# Reading an antibody interface on heat shock protein 15

The surface covered by this antibody Fv on heat shock protein 15, from Pseudomonadota, spanned strands, loops and neighbouring helices, mixing charged side chains with threonines and small hydrophobic patches. All structures and changes in binding described here were computed, not measured.

Target sequence: MRLDKWLWAARFYKTRRLATDEINKGRVKVNGSEAKPARNVAVGDLLTIRKLQTIFEVEVRQLIEQRGPASVATTMYTETDESIKRREHERELRRLSPQPSSETLTSRDKRRLRDVKQGKIF

Starting Fv: VH: EVKLVESGGGLVQPGGSLTLSCATSGFIFSLRHMYWVRQTPEKRLEWVAYIAPDGSASYYSDAVKGRFTISRDNAKNTLFLQMSRLKSEDTAVYYCARHSYGPLYYWGQGTSVTVSS VL: DVVMTQTPLSLPVSLGDQASISCRSSQSLLELGTKNLLHWYLQKPGQSPKLLIYKVSNRASGVPDRFSGSGSGTDFTLKISRVEAEDLGVYFCSQDIGNFRVTFGGGTKLEIK

The predicted pose of the binder on its target:
Amino acid sequence: MRLDKWLWAARFYKTRRLATDEINKGRVKVNGSEAKPARNVAVGDLLTIRKLQTIFEVEVRQLIEQRGPASVATTMYTETDESIKRREHERELRRLSPQPSSETLTSRDKRRLRDVKQGKIF
Amino acid sequence: EVKLVESGGGLVQPGGSLTLSCATSGFIFSLRHMYWVRQTPEKRLEWVAYIAPDGSASYYSDAVKGRFTISRDNAKNTLFLQMSRLKSEDTAVYYCARHSYGPLYYWGQGTSVTVSS
Amino acid sequence: DVVMTQTPLSLPVSLGDQASISCRSSQSLLELGTKNLLHWYLQKPGQSPKLLIYKVSNRASGVPDRFSGSGSGTDFTLKISRVEAEDLGVYFCSQDIGNFRVTFGGGTKLEIK
């Protein structure tokens, strides 16, 4: 199954053409190496998918050629522990960061930000 | 630290029902594929059921299909196995397991189910 | 379903011996659109199974280098270069072909002669 088709079917990209374009820009790696859109993927392959605000690292679990509902797409891959930890860490830092509007953090927010930075929660 | 803790096992007569629970912590449960696996008195390991991270898809072994239901409560980080029409063949230690990086990497301690008259 | 056959069922050894356990699948794990998703577990007495080797040859965290795995397609082997007392227990192979149906071998009991 082609990499671009798989990425579209798994709902990482809204169209197959967008998946192809992002692969050609080097934003998708297979097992640590840059890939072509036509590369065949196998169950067990590790994909790194760079998006604007985040990086997903996923293992291929199913090779379903049709783009079904989101319920089917969630069965097609599993995200690695490191990818989830990194994404949630980055998401919490953005949520707790000071805003240009001089907003003040509550005591709870300050405690949570310290805990995230120290790796106690993710 | 990843923790999986099964509960709800016990002694049940044939034809009875039982619900197993697995309390989880130390990871984002709602993003994880989850499994039930059982170990028979003969020490054989048998896959029982799978559920997708959002609960939208589930699959069962042929031995339990139509009798068991896997479910999850992502708000409470808890996995369930509802068992009905229990048979002596269902006697086993039941483990919940979390899929990771290809294998079933994290297992609970198990909960014992005995089906006997 | 893919059937996993382990041999031997019981493997008596002396401490310091080399041990070898075989696992054979009823279908090639390459032909099922997978990448040899074959794993090994050790279950020590009174414990749940623990991952030893994943994807044929990769040691899990904390597993000593005396454990090695090899094989492809239908035939897979786990080797222990020098058996120690903590290595005793039941070894299981398993396959994970991505259809969420995990199957296990029947187990191999590693025990003292």
């Amino acid at each position: 199954m082609r990499l671009d088709k798989w990425l579209w079917a798994a709902r990482f990209y809204k169209t197959r053409r967008l998946a192809t374009d992002e692969i050609n820009k080097g934003r998708v790696k297979v097992n640590g190496s840059e890939a072509k859109p036509a590369r065949n993927v196998a169950v067990g392959d590790l994909l790194t998918i760079r998006k604007l605000q985040t990086i997903f690292e996923v293992e291929v679990r199913q090779l379903i050629e049709q783009r079904g509902p989101a319920s089917v797409a969630t069965t097609m891959y599993t995200e690695t522990d490191e990818s989830i930890k990194r994404r949630e860490h980055e998401r919490e830092l953005r949520r707790l960061s000071p805003q240009p509007s001089s907003e003040t953090l509550t005591s709870r927010d300050k405690r949570r930000l310290r805990d995230v930075k120290q790796g106690k929660i993710f | 630290e990843v923790k999986l803790v099964e509960s709800g096992g016990g002694l049940v007569q044939p034809g009875g029902s039982l619900t197993l629970s697995c309390a989880t912590s130390g990871f984002i449960f709602s993003l994880r594929h989850m499994y039930w696996v059982r170990q028979t008195p003969e020490k054989r390991l048998e896959w029982v059921a799978y559920i997708a991270p959002d609960g939208s898809a589930s699959y069962y072994s042929d031995a339990v299909k139509g009798r068991f239901t896997i479910s999850r409560d992502n708000a409470k980080n808890t996995l369930f196995l509802q068992m009905s029409r229990l048979k002596s063949e269902d006697t086993a230690v039941y483990y919940c397991a979390r899929h990771s990086y290809g294998p079933l990497y994290y297992w609970g301690q198990g909960t014992s189910v005995t089906v006997s008259s | 379903d893919v059937v996993m056959t382990q041999t031997p069922l019981s493997l008596p050894v002396s401490l310091g011996d080399q041990a070898s356990i075989s696992c054979r699948s009823s279908q090639s794990l390459l032909e099922l659109g997978t990448k040899n998703l074959l794993h090994w577990y050790l279950q020590k007495p009174g414990q749940s199974p623990k991952l030893l080797i994943y994807k044929v040859s990769n040691r899990a965290s904390g597993v000593p280098d005396r454990f090695s795995g090899s094989g492809s397609g239908t035939d897979f082997t786990l080797k222990i270069s020098r058996v120690e007392a903590e290595d005793l227990g039941v070894y299981f192979c398993s396959q994970d072909i991505g259809n969420f149906r995990v199957t296990f071998g029947g187990g191999t009991k590693l025990e003292i002669k």

Numbering runs sequentially along each chain. Binder residues are marked heavy or light, and unmarked residues belong to the target.

## Trial 1: Light 100

Light phenylalanine 100 to proline, in CDR-L3: a worse predicted binder. The phenylalanine had rested against Gln62 and Thr75, whereas proline only grazed Arg61. Heavy His99 and light Asn99 gained hydrogen bonds to Arg61, but these apparently could not replace the ring's packing.

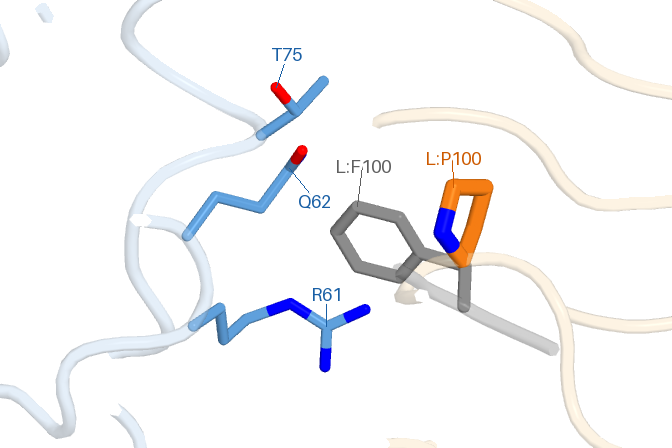
Light phenylalanine 100 to proline near Arg61, Gln62 and Thr75, with the old side chain gray, the new one orange and target residues blue. Dashes in these pictures mark polar contacts in a single prediction; some don't hold up in repeat predictions, and the text doesn't count them.

## Trial 2: Heavy 99; light 34, 35 and 96

Owing to heavy histidine 99 to aspartate, light threonine 34 to tryptophan, light lysine 35 to tryptophan and light aspartate 96 to glutamine, the modelled complex weakened greatly. The variant could not be placed reliably, so its contacts were unknown. The substitutions removed the charges behind the salt bridges from light Lys35 to Asp45 and light Asp96 to Arg61, plausibly part of the cost.

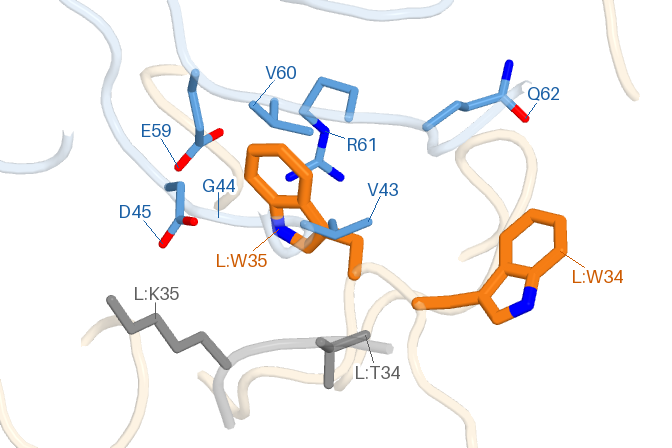
Light lysine 35 and threonine 34, each to tryptophan, overlaid on the earlier pose near Val43 and Asp45.

## Trial 3: Heavy 32 and 106; light 35 and 99

This trial combined heavy arginine 32 to aspartate, heavy tyrosine 106 to isoleucine, light lysine 35 to arginine and light asparagine 99 to leucine. Between this variant and the best design so far, the latter was by far the better predicted binder. No trustworthy pose emerged. Heavy Arg32, in CDR-H1, had paired with Asp81, so an aspartate might have turned attraction into repulsion, although its effect was not isolated.

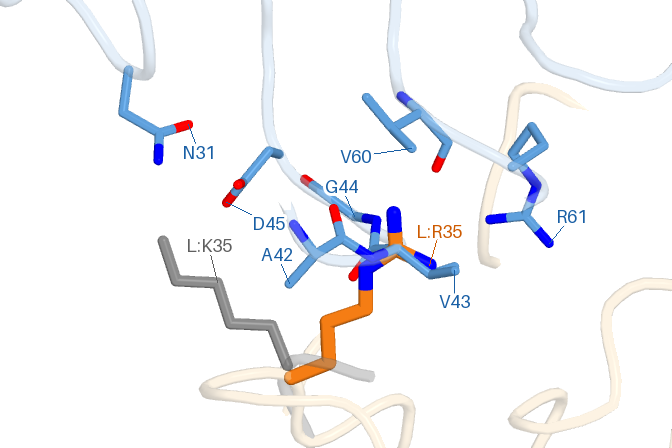
Light lysine 35 to arginine, overlaid on the earlier pose near Val43 and Asp45.

## Trial 4: Light 100

Relative to the best design so far, light phenylalanine 100 to valine seemed to disfavor complex formation in the model. Valine merely brushed Gln62 and lost Thr75, suggesting that it was too short to stand in for the ring. Hydrogen bonds from heavy Arg32 and light Lys55 to the target backbone also disappeared.

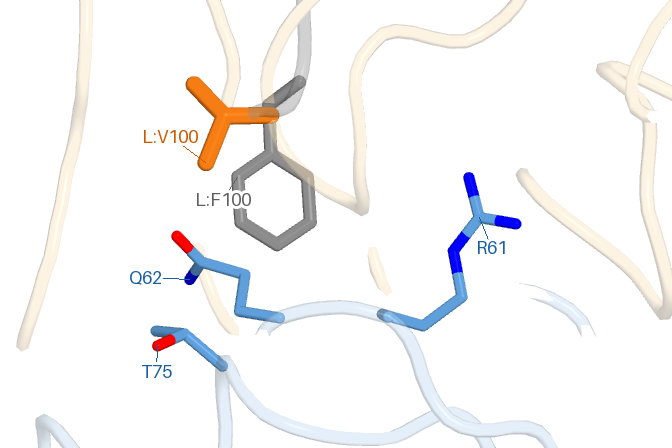
Light phenylalanine 100 to valine beside Arg61, Gln62 and Thr75.

## Trial 5: Heavy 101

Heavy tyrosine 101 to threonine, in CDR-H3: a better predicted binder, and the substitution was carried forward. Tyrosine had lain against Leu46 and Thr80; threonine kept Thr80 and exchanged Leu46 for Glu59. A compact polar side chain may have suited this polar patch better. The gain came even though light Leu37 lost packing and light Lys55 lost its hydrogen bond to Gly44.

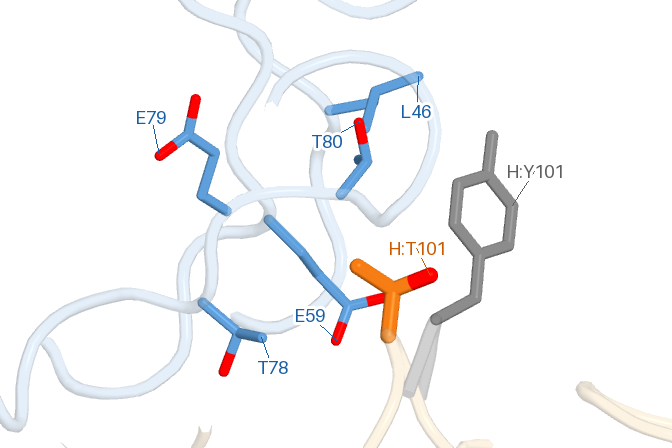
Heavy tyrosine 101 to threonine among Leu46, Glu59 and Thr80.

## Trial 6: Light 100

Owing to light phenylalanine 100 to isoleucine, the complex was predicted to weaken. The ring had been touching Arg61 and Thr75, and isoleucine settled against Gln62 and Thr75. Since packing survived, the contacts did not readily explain the loss. Taken with proline and valine, the result suggested that a broad, flat ring mattered beyond simple hydrophobicity.

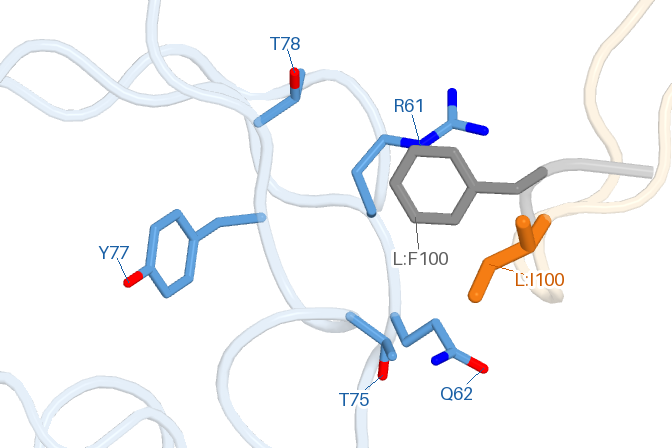
Light phenylalanine 100 to isoleucine beside Arg61, Gln62 and Thr75.

## Trial 7: Heavy 28, 100 and 101; light 100

The substitutions were heavy isoleucine 28 to threonine, heavy serine 100 to alanine, heavy threonine 101 to asparagine and light phenylalanine 100 to leucine. Of the two, this variant and the best design so far, the latter was expected to bind better. Heavy Thr28 replaced packing against Glu88 with a hydrogen bond, and light Leu100 stayed packed. Heavy Asn101, however, only skimmed Glu59 and Thr80, and heavy Ala100 lost a faint contact with Asp81. A looser CDR-H3 was one possible cause.

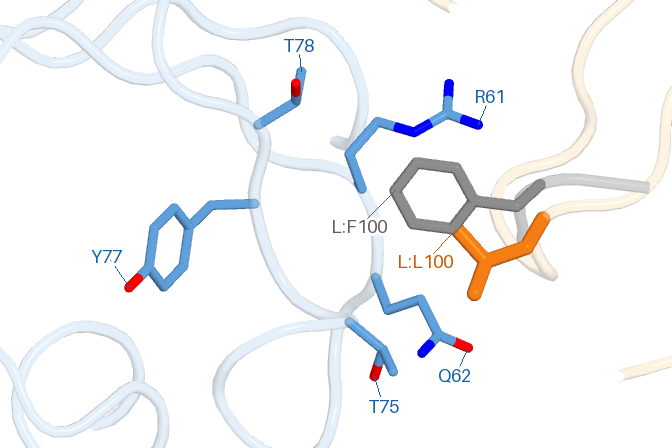
Light phenylalanine 100 to leucine beside Arg61, Gln62 and Thr75.

## Trial 8: Heavy 50

Relative to the best design so far, heavy tyrosine 50 to aspartate, in CDR-H2, seemed to strongly disfavor the modelled complex. Tyrosine had scarcely reached Thr75, and aspartate made no lasting contact. More tellingly, heavy His33 lost its hydrogen bond to the Tyr77 backbone and its packing against Thr78. The tyrosine may therefore have served as a support, holding another residue in position.

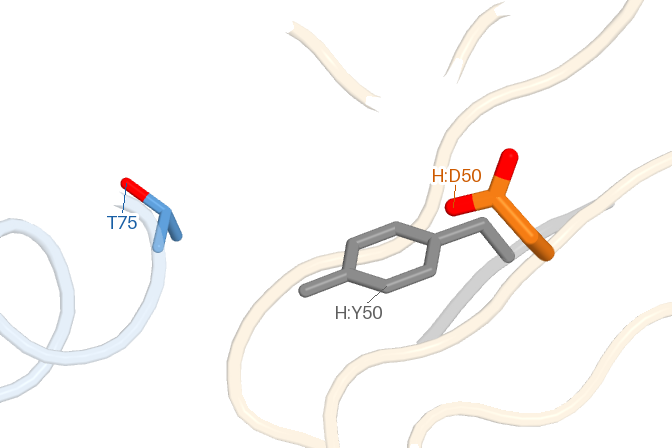
Heavy tyrosine 50 to aspartate near Thr75.

## Trial 9: Light 34

Light threonine 34 to valine, in CDR-L1: a better binder by prediction, which became the best design so far. Valine kept the branched shape while exchanging a hydroxyl for a methyl group. Both residues only grazed Val43, so the contacts left the improvement unexplained.

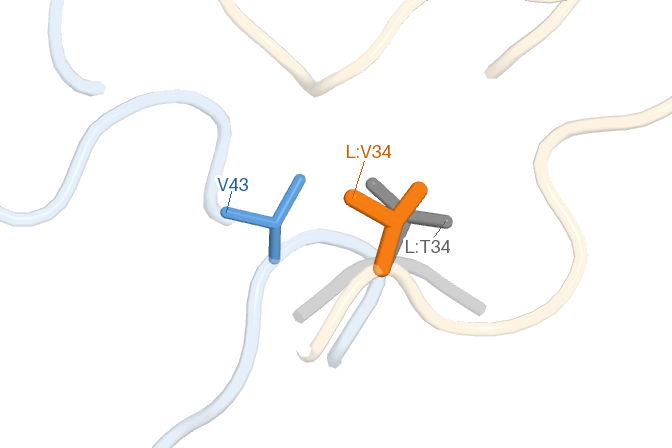
Light threonine 34 to valine near Val43.

## Trial 10: Heavy 33 and 98; light 37 and 100

With heavy histidine 33 to arginine, heavy arginine 98 to glutamine, light leucine 37 to glutamine and light phenylalanine 100 to leucine, the computed complex weakened sharply. Heavy Arg33 hydrogen-bonded to Thr78 and the backbones of Thr74 and Tyr77, and light Gln37 to Arg61. Heavy Gln98, though, gave up the salt bridge to Asp81, and the aromatic ring at light 100 was gone. Such losses may have outweighed the new hydrogen bonds.

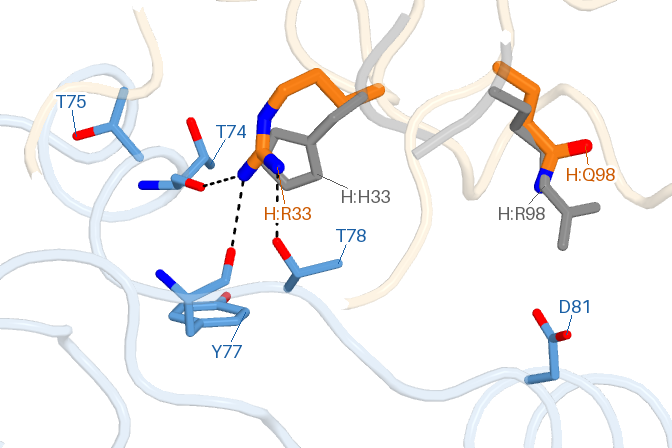
Heavy histidine 33 to arginine and heavy arginine 98 to glutamine, with Thr74, Tyr77, Thr78 and Asp81.

## Trial 11: Heavy 32, 54 and 106; light 98

This variant carried heavy arginine 32 to valine, heavy aspartate 54 to tyrosine, heavy tyrosine 106 to glutamine and light glycine 98 to alanine. Between it and the best design so far, the better predicted binder was the latter. Heavy Val32 could not keep arginine's salt bridge to Asp81 and hardly reached Ile84, while the other new residues found no stable partner. Light Lys35 also lost its bridge to Asp45, pointing to poorer charge pairing as a likely contributor.

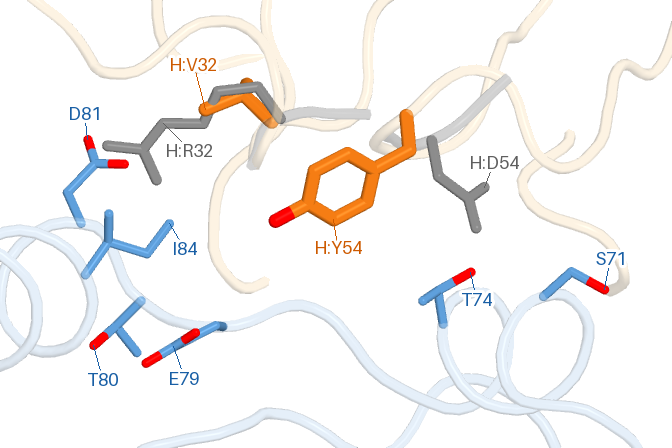
Heavy arginine 32 to valine and heavy aspartate 54 to tyrosine, with Thr74, Asp81 and Ile84.

## Trial 12: Heavy 57; light 31, 33 and 34

Relative to the best design so far, heavy alanine 57 to histidine, light glutamate 31 to serine, light glycine 33 to asparagine and light valine 34 to threonine together seemed to favor the predicted complex. All were kept, undoing the substitution from trial 9.

Where alanine had only brushed Thr75, heavy His57 in CDR-H2 lay across the helical residues Ser71, Val72 and Thr75. In CDR-L1, light Asn33 turned glycine's glancing contacts into a backbone hydrogen bond with Val43 and packing against Leu63, and the light Leu32 backbone bonded to Asn40. Light Ser31 and light Thr34 made little or no contact. Either loop, or both, could have supplied the gain.

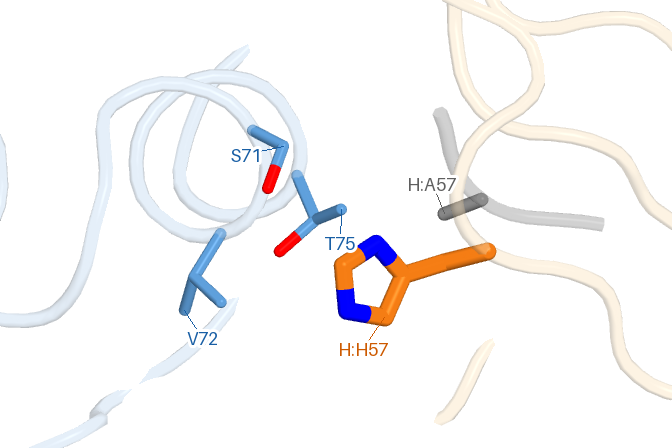
Heavy alanine 57 to histidine beside Ser71, Val72 and Thr75.

## Trial 13: Heavy 54

Heavy aspartate 54 to glutamine, in CDR-H2: essentially no change in predicted binding, and aspartate was retained. It had leaned on Ser71, whereas glutamine just touched Thr74. Heavy His57 also left Ser71, but heavy Ser56 and heavy Arg32 gained hydrogen bonds, perhaps balancing the losses.

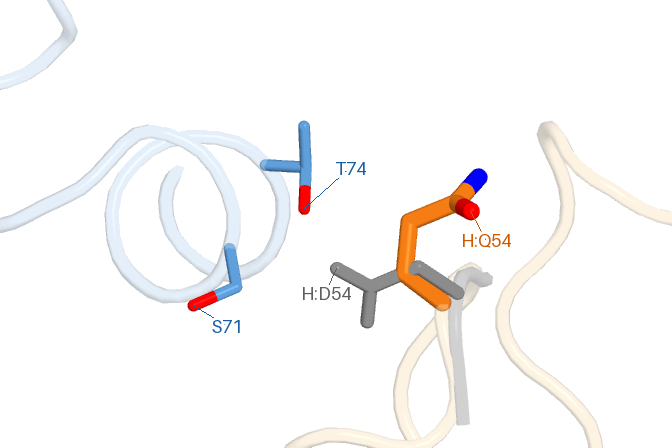
Heavy aspartate 54 to glutamine near Ser71 and Thr74.

## Trial 14: Heavy 57; light 33, 34 and 96

Owing to heavy histidine 57 to serine, light asparagine 33 to serine, light threonine 34 to leucine and light aspartate 96 to arginine, the complex was predicted to weaken greatly. Light Arg96 put a positive charge beside Arg61, where aspartate had formed a salt bridge. Heavy Ser57 surrendered most of histidine's helix contact, and light Ser33 met Ala42 instead of Val43 and Leu63. Repulsion and lost packing probably acted together.

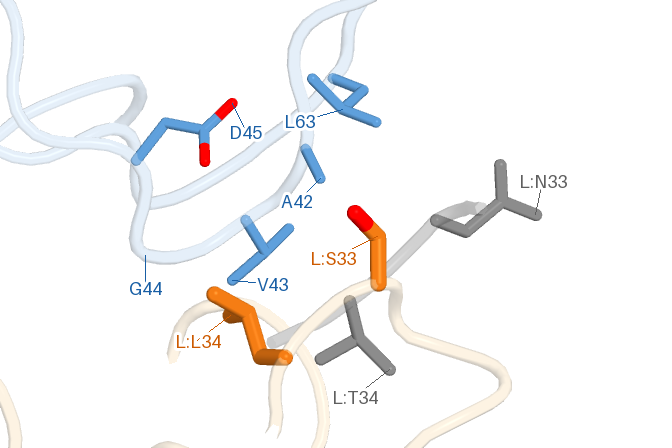
Light asparagine 33 to serine and light threonine 34 to leucine, near Ala42, Val43 and Leu63.

## Trial 15: Heavy 31, 50 and 54; light 100

Here heavy leucine 31 to lysine joined heavy tyrosine 50 to aspartate, heavy aspartate 54 to tyrosine and light phenylalanine 100 to leucine. Of this variant and the best design so far, the latter was the better modelled binder. Heavy Lys31 kept the Ile84 contact and paired with Glu88, but approached the like charges of Arg87 and Arg91. Heavy Tyr54 lost Ser71, and light Leu100 traded Gln62 and Thr75 for Arg61. Heavy His33 lost contacts as in trial 8, again consistent with a supporting role for heavy Tyr50.

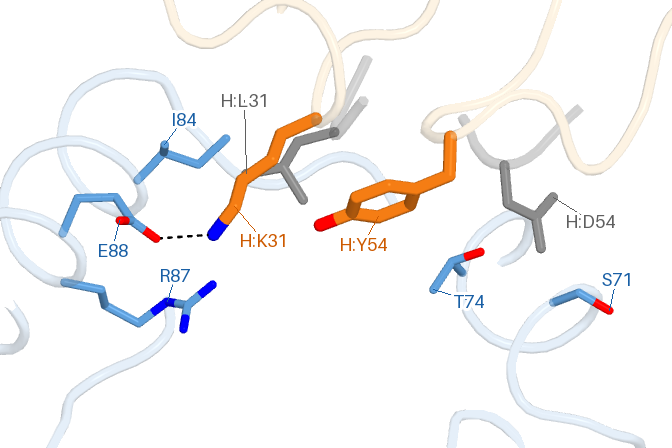
Heavy leucine 31 to lysine and heavy aspartate 54 to tyrosine, with Ser71, Ile84, Arg87 and Glu88.

## Trial 16: Heavy 56, 57 and 101; light 33

Relative to the best design so far, heavy serine 56 to lysine, heavy histidine 57 to glutamate, heavy threonine 101 to aspartate and light asparagine 33 to glycine seemed to disfavor the computed complex. Both new CDR-H2 residues packed against the helix. Heavy Asp101, however, lost Glu59 and Thr78 and brought negative charge close to Asp81. Light Gly33 kept the backbone bond to Val43 but lost Leu63. Either change may have contributed.

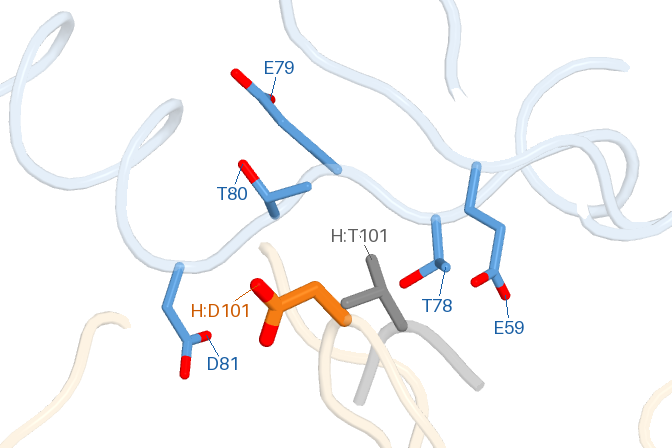
Heavy threonine 101 to aspartate among Glu59, Thr78, Thr80 and Asp81.

## The resulting design and what the target wants

The best design overall came from trial 12: VH: EVKLVESGGGLVQPGGSLTLSCATSGFIFSLRHMYWVRQTPEKRLEWVAYIAPDGSHSYYSDAVKGRFTISRDNAKNTLFLQMSRLKSEDTAVYYCARHSTGPLYYWGQGTSVTVSS VL: DVVMTQTPLSLPVSLGDQASISCRSSQSLLSLNTKNLLHWYLQKPGQSPKLLIYKVSNRASGVPDRFSGSGSGTDFTLKISRVEAEDLGVYFCSQDIGNFRVTFGGGTKLEIK

It carried heavy alanine 57 to histidine, heavy tyrosine 101 to threonine, light glutamate 31 to serine and light glycine 33 to asparagine. It was predicted to bind far better than the starting Fv, with a confidently modelled interface.

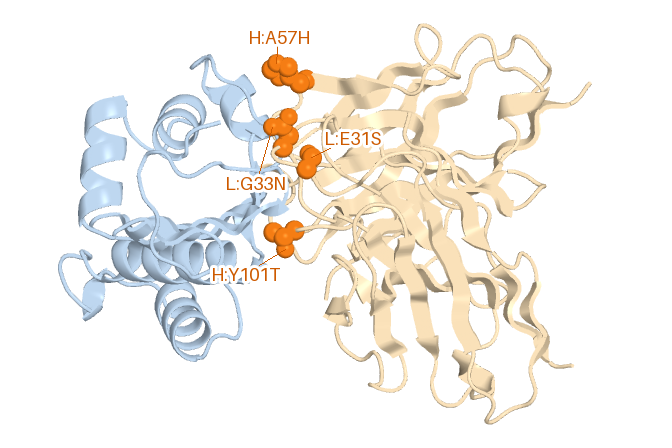
The whole final complex, with the target pale blue, the binder pale orange and side chains that differ from the start as orange spheres.

The predictions favored designs with matched charges: heavy Arg32 and heavy Arg98 facing Asp81, light Lys35 facing Asp45, light Lys55 facing Glu59, and light Asp96 facing Arg61. None of these pairs was tested alone.

Single substitutions gave firmer evidence, favoring an aromatic ring at light 100, compact threonine at heavy 101 and tyrosine at heavy 50, which probably steadied heavy His33 against Tyr77 and Thr78. Heavy His57 on the helix and light Asn33 beside Val43 and Leu63 were favored as part of a group, while hydrophobic heavy Ile28 and heavy Leu31 covered Ile84.

The predictions argued against proline or smaller aliphatic residues at light 100 and, less directly, against negative charge near Asp81 or positive charge near Arg61. They also cautioned against treating a residue such as heavy Tyr50 as dispensable because it made little contact of its own.